# A nanobody against an actinomycete BD-FAE-like protein

The surface this nanobody covers on its target, a BD-FAE-like domain-containing protein from Actinomycetes, is mostly loops. Acidic side chains lie beside a patch of aromatic and other hydrophobic residues, with the target's N-terminal stretch alongside.

Target sequence: MTTTGDGVQPEGYPARLARLTDVPDGAYRTVRYGPAPEQFGEYWPGGDGAAVVLVHGGYWRKRYRLDLMRLLAADLNARGFAVWNIEYRRMDMAGGGWPGTFDDVSAALDAVTGLDGGAVDPARVGLVGHSAGGHLALWAAHRAAGPGRVSPAAVVSLAGVCDLVTAARLGLSNGAVAELLGGGPDDLPEVYRRADPMALVPLGVPQLVVHGTADEDVPIELSRRYAEAAGREAVLLTLPDADHMDVITPGTAAWARIAEELGRLLPPGR

Starting nanobody: QVQLVESGGGLVQAEGSLRLSCLVSGDIFGMSRLGWYRQAPGKQREFVARISFFGTKKYADSVRGRFTISKDNSKKTLYLQMGSLQPEDTAVYYCRLRRLGTYWGQGTQVTVSS

Predicted complex (target, then binder):
Amino acid sequence: MTTTGDGVQPEGYPARLARLTDVPDGAYRTVRYGPAPEQFGEYWPGGDGAAVVLVHGGYWRKRYRLDLMRLLAADLNARGFAVWNIEYRRMDMAGGGWPGTFDDVSAALDAVTGLDGGAVDPARVGLVGHSAGGHLALWAAHRAAGPGRVSPAAVVSLAGVCDLVTAARLGLSNGAVAELLGGGPDDLPEVYRRADPMALVPLGVPQLVVHGTADEDVPIELSRRYAEAAGREAVLLTLPDADHMDVITPGTAAWARIAEELGRLLPPGR
Amino acid sequence: QVQLVESGGGLVQAEGSLRLSCLVSGDIFGMSRLGWYRQAPGKQREFVARISFFGTKKYADSVRGRFTISKDNSKKTLYLQMGSLQPEDTAVYYCRLRRLGTYWGQGTQVTVSS
């Protein structure tokens, strides 16, 4: 038995955590949606036509990658979903930022129905983003319907940066929003109106907006303000004592509830 | 297996400085909320500083401006730079890691003499 300080850790806790992070060989395949090195995703086949597109966070910066979402992808796949865990061009690389980052998420979303020979039902696609990816997921849901476009049936924001004007004025992550968009909201109001989910509501899609009360990387107030603005389309789920990473950690009651709500928001399979 | 090992404590005169280190074994360092706590004799363990996944730092009021928390993900090491030390900073200092559960180090003694 291993003990540390005034907390007792169960024997095998690191092994249980490793199993939560284990990804079986061949569980997913890598598929490209464009020519740039970051224009790819990891596709996990599912059983009944429902699919979840995952958009990772990291304040749109190069150093954070889609591997942050692999635990979620594996958990959702074990629940029966196909999963499309995407990468995209970010700041600090060629073609990243506004608009390339946004174009990539749009292109990746539209690619999901072509990945598996028609196995994905386009009416049963959920879009789930974490942190900066939560911003991008909400943004991507605003797109007008059209030929070749995938309109998500539900959107989940996990601790999302979903109020860009406020995030910019707070200087979050050393001014990451201004770096993403090329300037501040007073200098570039038209860019913010196009990029900020606060300016895009109503999105026309059911939304679950999730935020932990212990999150010190993205203030919960951004999700509260967004949910207020989105009105009837959004349900705000606040999680007591959850931090920024707890919302993407499978094996918690919080994540189990999020996954259950996502499944309930998608149309039933036929 | 996750283990936390503190080092860098010792005896120092008032107004002096120390740097504490906490080496974390295991793969969960970079995805974890990390912090320092301390416990003086006869007192409850109290918060000193913490650092979030993306590097947001928080401090107890009693140490703000004198202590700096930092981390090095490549070395899996959490640091506490303590400056302008006072006798009331005397305590056992504990490293804390939170991810699905809570892990504590065994502590390192800091003694500040007047």

Numbering runs sequentially along each chain, without an antibody scheme. All structures and effects on binding here are computed, and none has been tested experimentally. Every substitution is in the binder, and each candidate is compared with the parent, the best design so far.

## p.Phe54Arg/p.Gly101Asn

Tell me whether p.Phe54Arg/p.Gly101Asn gains or loses affinity. It is predicted to lose a great deal, and no reliable complex emerges. In the parent, CDR2's Phe54 nestles among target Gly58, Tyr59, Tyr64, Asp217 and His244, while CDR3's Gly101 just grazes target Tyr13. Burying a charge in that aromatic pocket could be costly.

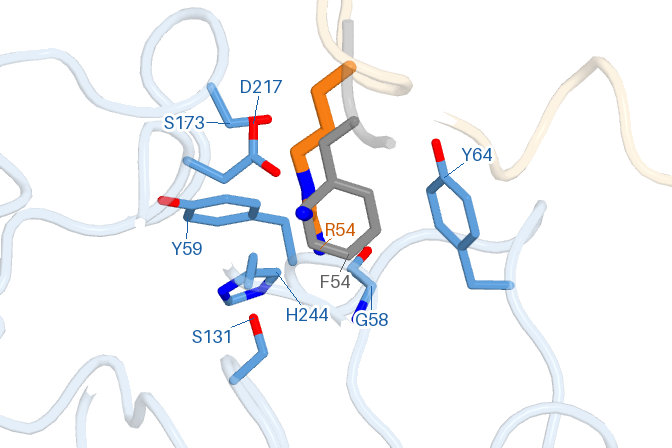
p.Phe54Arg near target Tyr59, Tyr64 and His244, with the old side chain gray, the new orange and target residues blue. These views use one predicted model apiece and draw its polar contacts as dashes; the text follows the consensus of the predictions, so the two can differ.

## p.Phe54Arg/p.Arg99Lys

What happens to binding with p.Phe54Arg/p.Arg99Lys? It likely falls steeply, and the binder's position is uncertain. CDR3's Arg99 hydrogen-bonds to target Thr249 and the Met245 backbone, which lysine may not reproduce. Still, Arg54 is common to both losses, making it the stronger suspect.

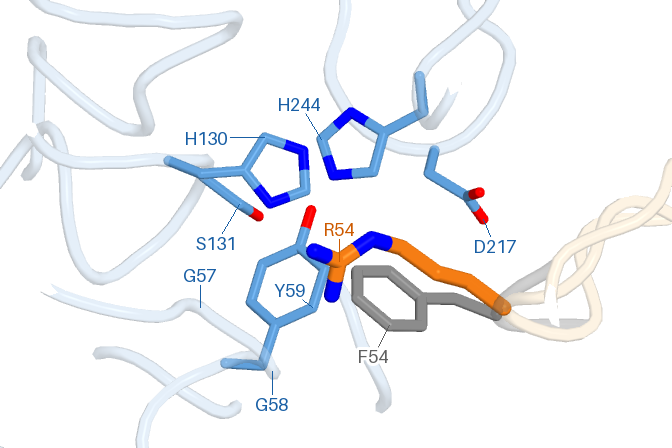
p.Phe54Arg laid onto the parent's pose, near target Tyr59, Asp217 and His244.

## p.Arg33Ser/p.Phe53Met

If we swap in p.Arg33Ser/p.Phe53Met, does the binder hold on any differently? Not really; predicted binding is about the same, so the parent stays. CDR1's position 33 trades a salt bridge with target Asp243 for a hydrogen bond to Glu216. In CDR2, Phe53 lay against target Tyr64, Leu68 and Met245; methionine keeps the Met245 contact and makes backbone hydrogen bonds to Tyr64 and Asp217. The binder shifts, and gains and losses apparently cancel.

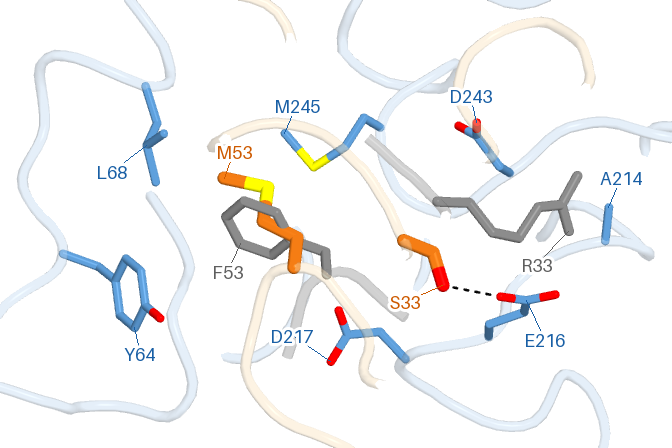
p.Arg33Ser/p.Phe53Met with target Tyr64, Glu216, Asp243 and Met245.

## p.Ser52Gln/p.Phe53Trp/p.Arg98Glu/p.Leu100Gln

Does this candidate gain or lose affinity? The predicted loss is large, with no dependable binding mode. CDR3's Arg98 forms salt bridges with target Asp243 and Asp246, which would probably repel glutamate. The other substitutions enlarge Phe53, replace Ser52, a hydrogen-bond partner of target Asp217, and make Leu100 polar where it meets target Tyr13, Leu17 and Thr249.

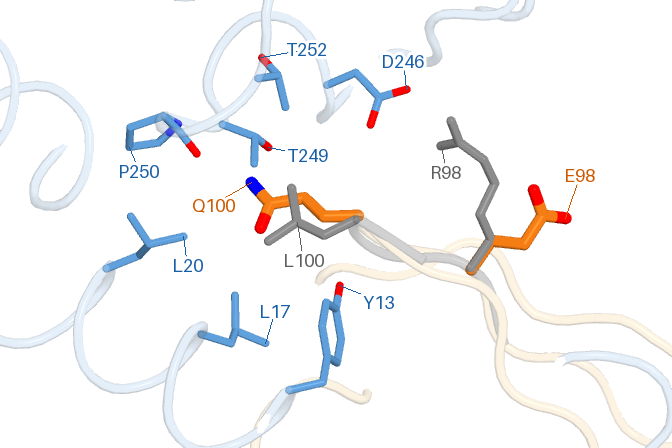
p.Arg98Glu/p.Leu100Gln laid onto the parent's pose, near target Tyr13, Leu17 and Asp246.

## p.Ser52Asp/p.Gly55Thr/p.Arg98His/p.Leu100Phe

What becomes of binding here? It likely drops sharply, and the complex cannot be placed with confidence. Asp52 would bring an acid beside target Asp217, which Gly55 also skims. Mostly neutral histidine is a poor stand-in for Arg98's charge, and Phe100 adds bulk. Any of these could contribute.

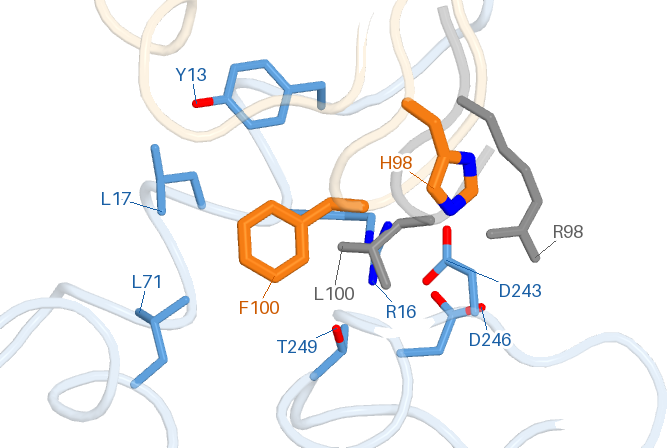
p.Arg98His/p.Leu100Phe with target Tyr13, Leu17, Asp243 and Asp246.

## p.Arg33Asn/p.Arg98Tyr

Does p.Arg33Asn/p.Arg98Tyr change the binder's hold? Yes, it is expected to weaken greatly, leaving no trustworthy pose. Both arginines pair with target Asp243, so removing them together plausibly leaves this acidic patch without a counter-charge.

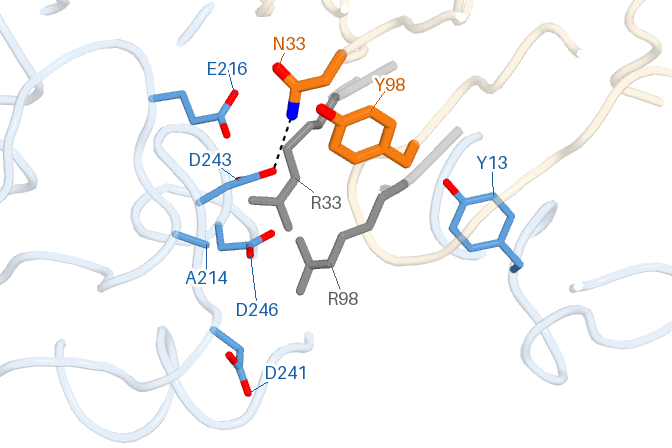
p.Arg33Asn/p.Arg98Tyr with target Glu216, Asp243 and Asp246.

## p.Thr56Gly/p.Arg98Ser

Tell me which way affinity moves with p.Thr56Gly/p.Arg98Ser. The prediction is a loss. CDR2's Thr56 hydrogen-bonded to target Asp217 and the Glu216 backbone, whereas glycine only brushes Asp217. Ser98 finds no lasting partner, and the binder shifts. The missing salt bridges are a likely cause, though the substitutions cannot be separated.

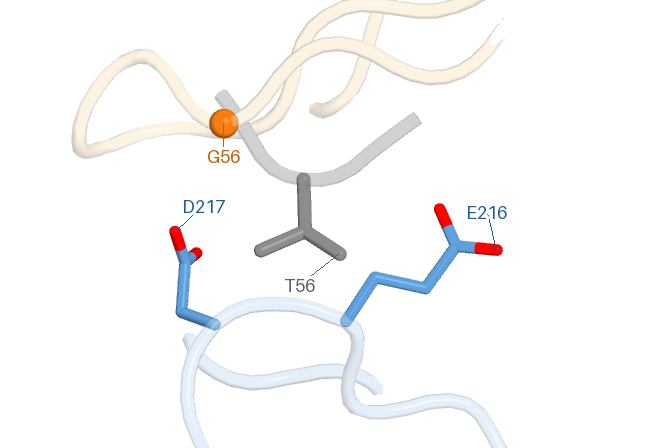
p.Thr56Gly beside target Glu216 and Asp217.

## p.Gly26Asp/p.Thr56Val/p.Leu100Gly

What happens to binding with p.Gly26Asp/p.Thr56Val/p.Leu100Gly? It likely goes up, and this becomes the parent. CDR1's position 26, previously free, now grazes target Arg19, and Val56 loses threonine's hydrogen bonds. Gly100 gives up leucine's packing but makes a backbone hydrogen bond to target Asp246, while Phe53 gains one to Asp217. Glycine may let CDR3 settle more comfortably, although credit belongs to the set.

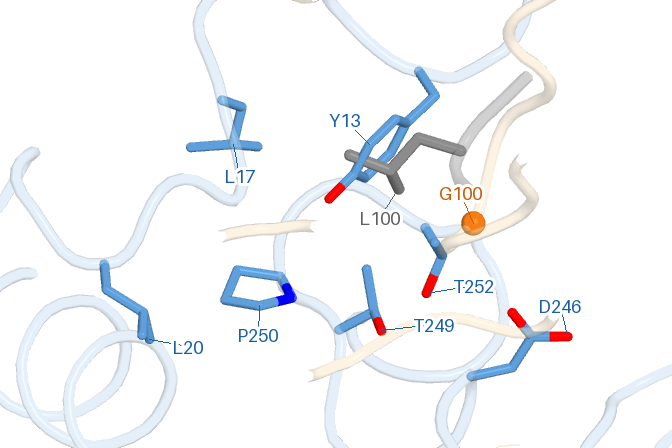
p.Leu100Gly with target Tyr13, Leu17, Asp246 and Thr249.

## p.Asp26Ser/p.Ile28Leu/p.Phe54Trp/p.Gly101Pro

If we swap these in, is the grip any different? Yes, it is predicted to loosen, and the contacts hardly explain why. Ser26 loses a faint touch on target Arg19, but CDR1's Leu28 sits more closely against target Ala18. Trp54 keeps the pocket contacts and adds a hydrogen bond to target His244, and Pro101 packs against target Tyr13 and Leu17. More contact need not mean better binding.

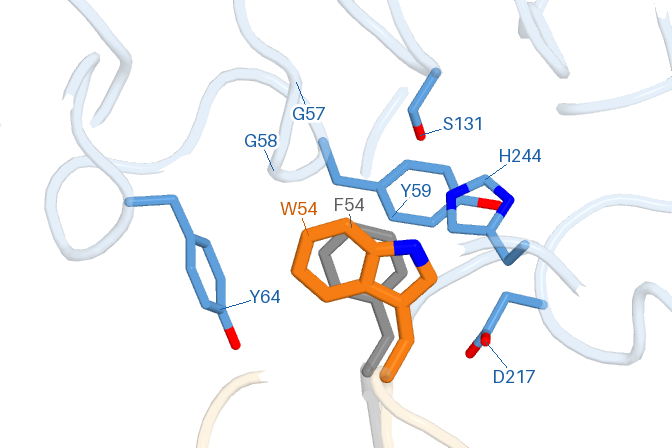
p.Phe54Trp among target Gly57, Tyr59, Tyr64 and His244.

## p.Arg33Ile/p.Phe54Leu/p.Gly100Leu/p.Thr102Val

Is affinity gained or lost with this candidate? Lost, by the prediction. Ile33 merely rests on target Asp243, where the parent's arginine pairs with both Glu216 and Asp243. Leu100 trades the backbone bond to target Asp246 for packing, and CDR3's Val102 eases off target Pro10. Leu54 keeps most pocket contacts, so the lost polar bonds look more suspect.

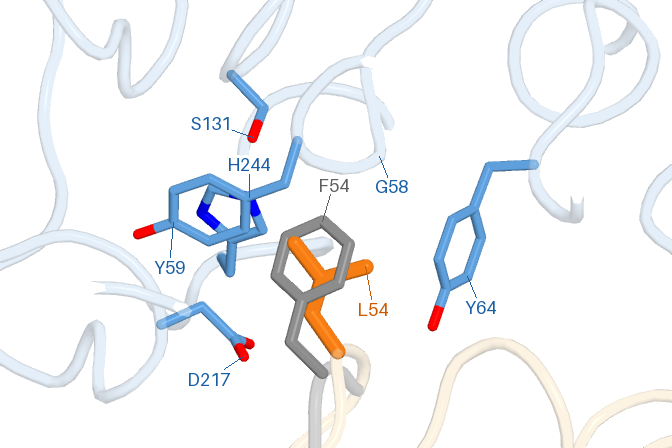
p.Phe54Leu among target Tyr59, Tyr64, Asp217 and His244.

## p.Arg50His/p.Phe54Ile/p.Gly100Ala/p.Thr102Phe

Where does binding go with these substitutions? Likely down. CDR2's His50 reduces a salt bridge with target Glu216 to a hydrogen bond. Ile54 loses target Gly58, Tyr64 and His244, perhaps because branching near the backbone fits the pocket poorly. Ala100 meets target Tyr13 instead of bonding to Asp246, Phe102 leaves target Pro10, and the binder shifts.

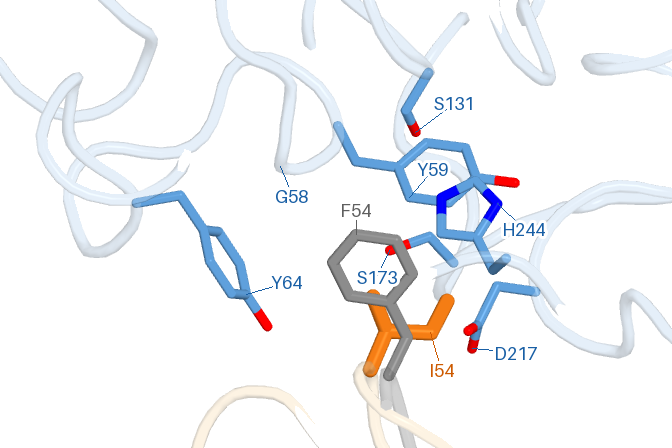
p.Phe54Ile with target Tyr59, Tyr64, Asp217 and His244.

## p.Arg33Leu/p.Arg99Leu/p.Tyr103Ile

Does the binder hold on differently with p.Arg33Leu/p.Arg99Leu/p.Tyr103Ile? Yes, its modelled hold weakens. Leu33 forfeits the salt bridges. Leu99 turns to target Tyr13 and Leu17, abandoning arginine's hydrogen bonds to Thr249 and the Ile248 backbone, and CDR3's Ile103 loses tyrosine's contact with target Gln9. Hydrocarbon seems a poor answer to these polar partners.

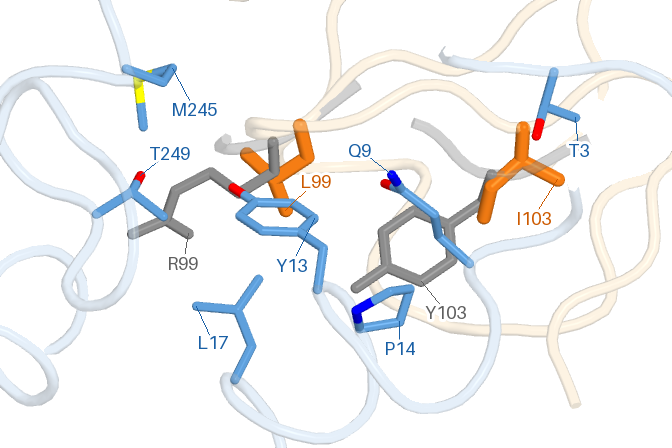
p.Arg99Leu/p.Tyr103Ile with target Gln9, Tyr13, Leu17 and Thr249.

## p.Phe53Arg/p.Arg99Tyr

Tell me whether p.Phe53Arg/p.Arg99Tyr gains or loses affinity. It is predicted to lose heavily, with no credible docking arrangement. Arg53 would put a long cation where phenylalanine meets target Tyr64, Leu68 and Met245. Tyrosine's rigid ring may be unable to copy Arg99's bonds around target Thr249.

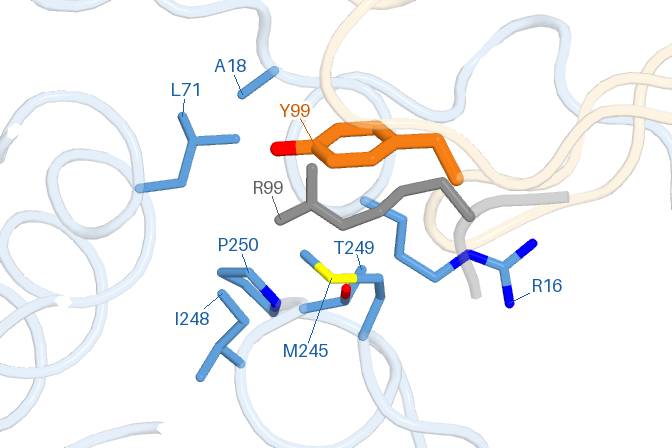
p.Arg99Tyr near target Met245, Ile248 and Thr249.

## p.Phe54Leu/p.Gly55Glu

What happens to binding with p.Phe54Leu/p.Gly55Glu? It likely rises, giving us a new parent. Leu54 again keeps most pocket contacts, while CDR2's position 55, which only skimmed target Asp217, now forms a salt bridge with target Arg63. The binder shifts, and Arg33 loses its pairing with target Asp243. The new bridge is an appealing explanation, but Glu55 is never tried alone.

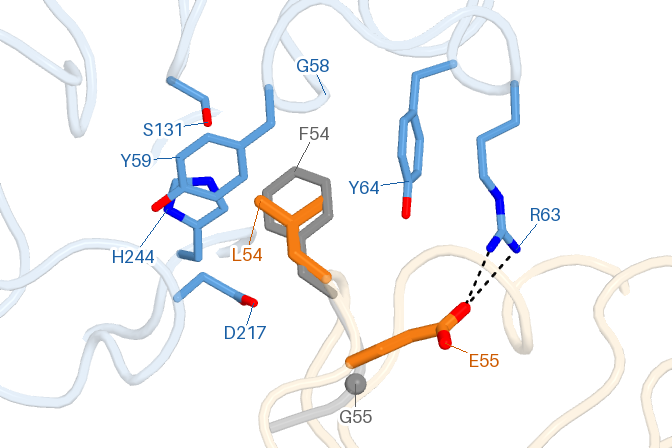
p.Phe54Leu/p.Gly55Glu with target Tyr59, Arg63, Tyr64 and His244.

## p.Gly30Ile/p.Ser52Ala/p.Phe53Glu/p.Val56Ser

If we swap in this set, does the hold change? Yes, it is expected to tighten, and this becomes the parent. Ser56 hydrogen-bonds to target Asp217 and the Glu216 backbone, which valine scarcely reached. Ala52 gives up serine's bond to Asp217 and rests against Glu216. CDR1's Ile30 lightly meets target Leu20 and Leu68, where glycine made no steady contact. Glu53 keeps the Met245 contact and gains a backbone bond to Asp217, but sits near the like charges of target Asp217 and Asp243, so the gain may come despite it.

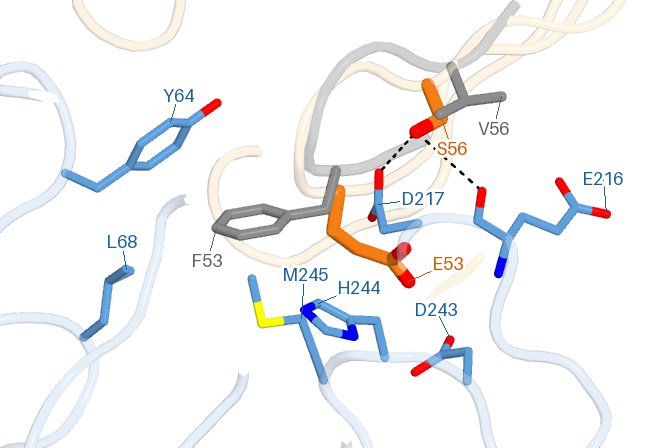
p.Phe53Glu/p.Val56Ser with target Glu216, Asp217, Asp243 and Met245.

## p.Arg33Asn/p.Ala52His/p.Glu53Tyr/p.Ser56His

Does this candidate gain or lose affinity? The predicted loss is large, and its placement is unresolved. Asn33 removes the charge that paired with target Glu216. Rings at binder positions 52, 53 and 56 probably crowd target Glu216 and Asp217 and disrupt Ser56's hydrogen bonds.

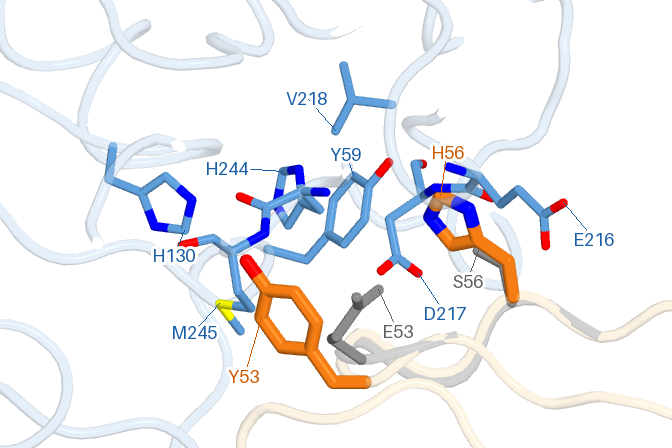
p.Glu53Tyr/p.Ser56His laid onto the parent's pose, near target Glu216, Asp217 and Met245.

## What the target asks of a binder

The best design carries p.Gly26Asp/p.Gly30Ile/p.Ser52Ala/p.Phe53Glu/p.Phe54Leu/p.Gly55Glu/p.Thr56Ser/p.Leu100Gly. It is predicted to bind far better than the start, through a confidently modelled interface.

Final sequence: QVQLVESGGGLVQAEGSLRLSCLVSDDIFIMSRLGWYRQAPGKQREFVARIAELESKKYADSVRGRFTISKDNSKKTLYLQMGSLQPEDTAVYYCRLRRGGTYWGQGTQVTVSS

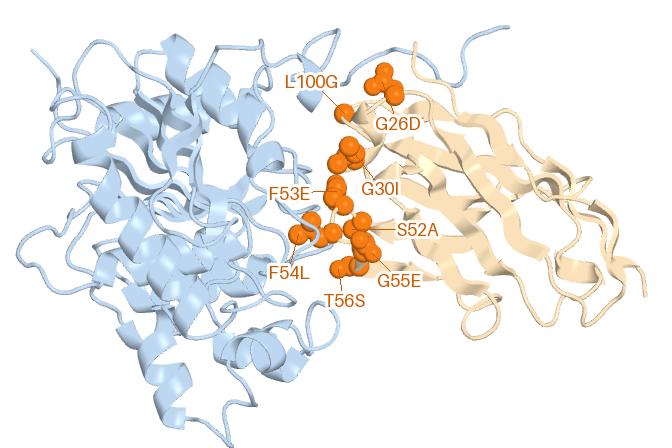
The final complex, with the target pale blue, the binder pale orange and side chains that differ from the start as orange spheres.

The predictions favor positive charge facing the target's acids: binder Arg33, Arg50 and Lys58 at Glu216, Arg98 at Asp243, and Arg99 at Asp246. Every candidate replacing Arg98 or Arg99 fares worse, though always alongside other substitutions. Acids suit the basic spots, with binder Glu55 pairing with target Arg63, and Asp26 with Arg19.

They also favor leucine or phenylalanine at binder position 54, in the pocket lined by target Tyr59, Tyr64 and His244. Small side chains suit binder positions 52 and 56, with a hydroxyl at 56 able to bond to target Asp217, and glycine appears to suit position 100. On the same evidence, avoid arginine in the pocket, bulky groups against target Glu216 and Asp217, and stripping positive charge from the acidic patch.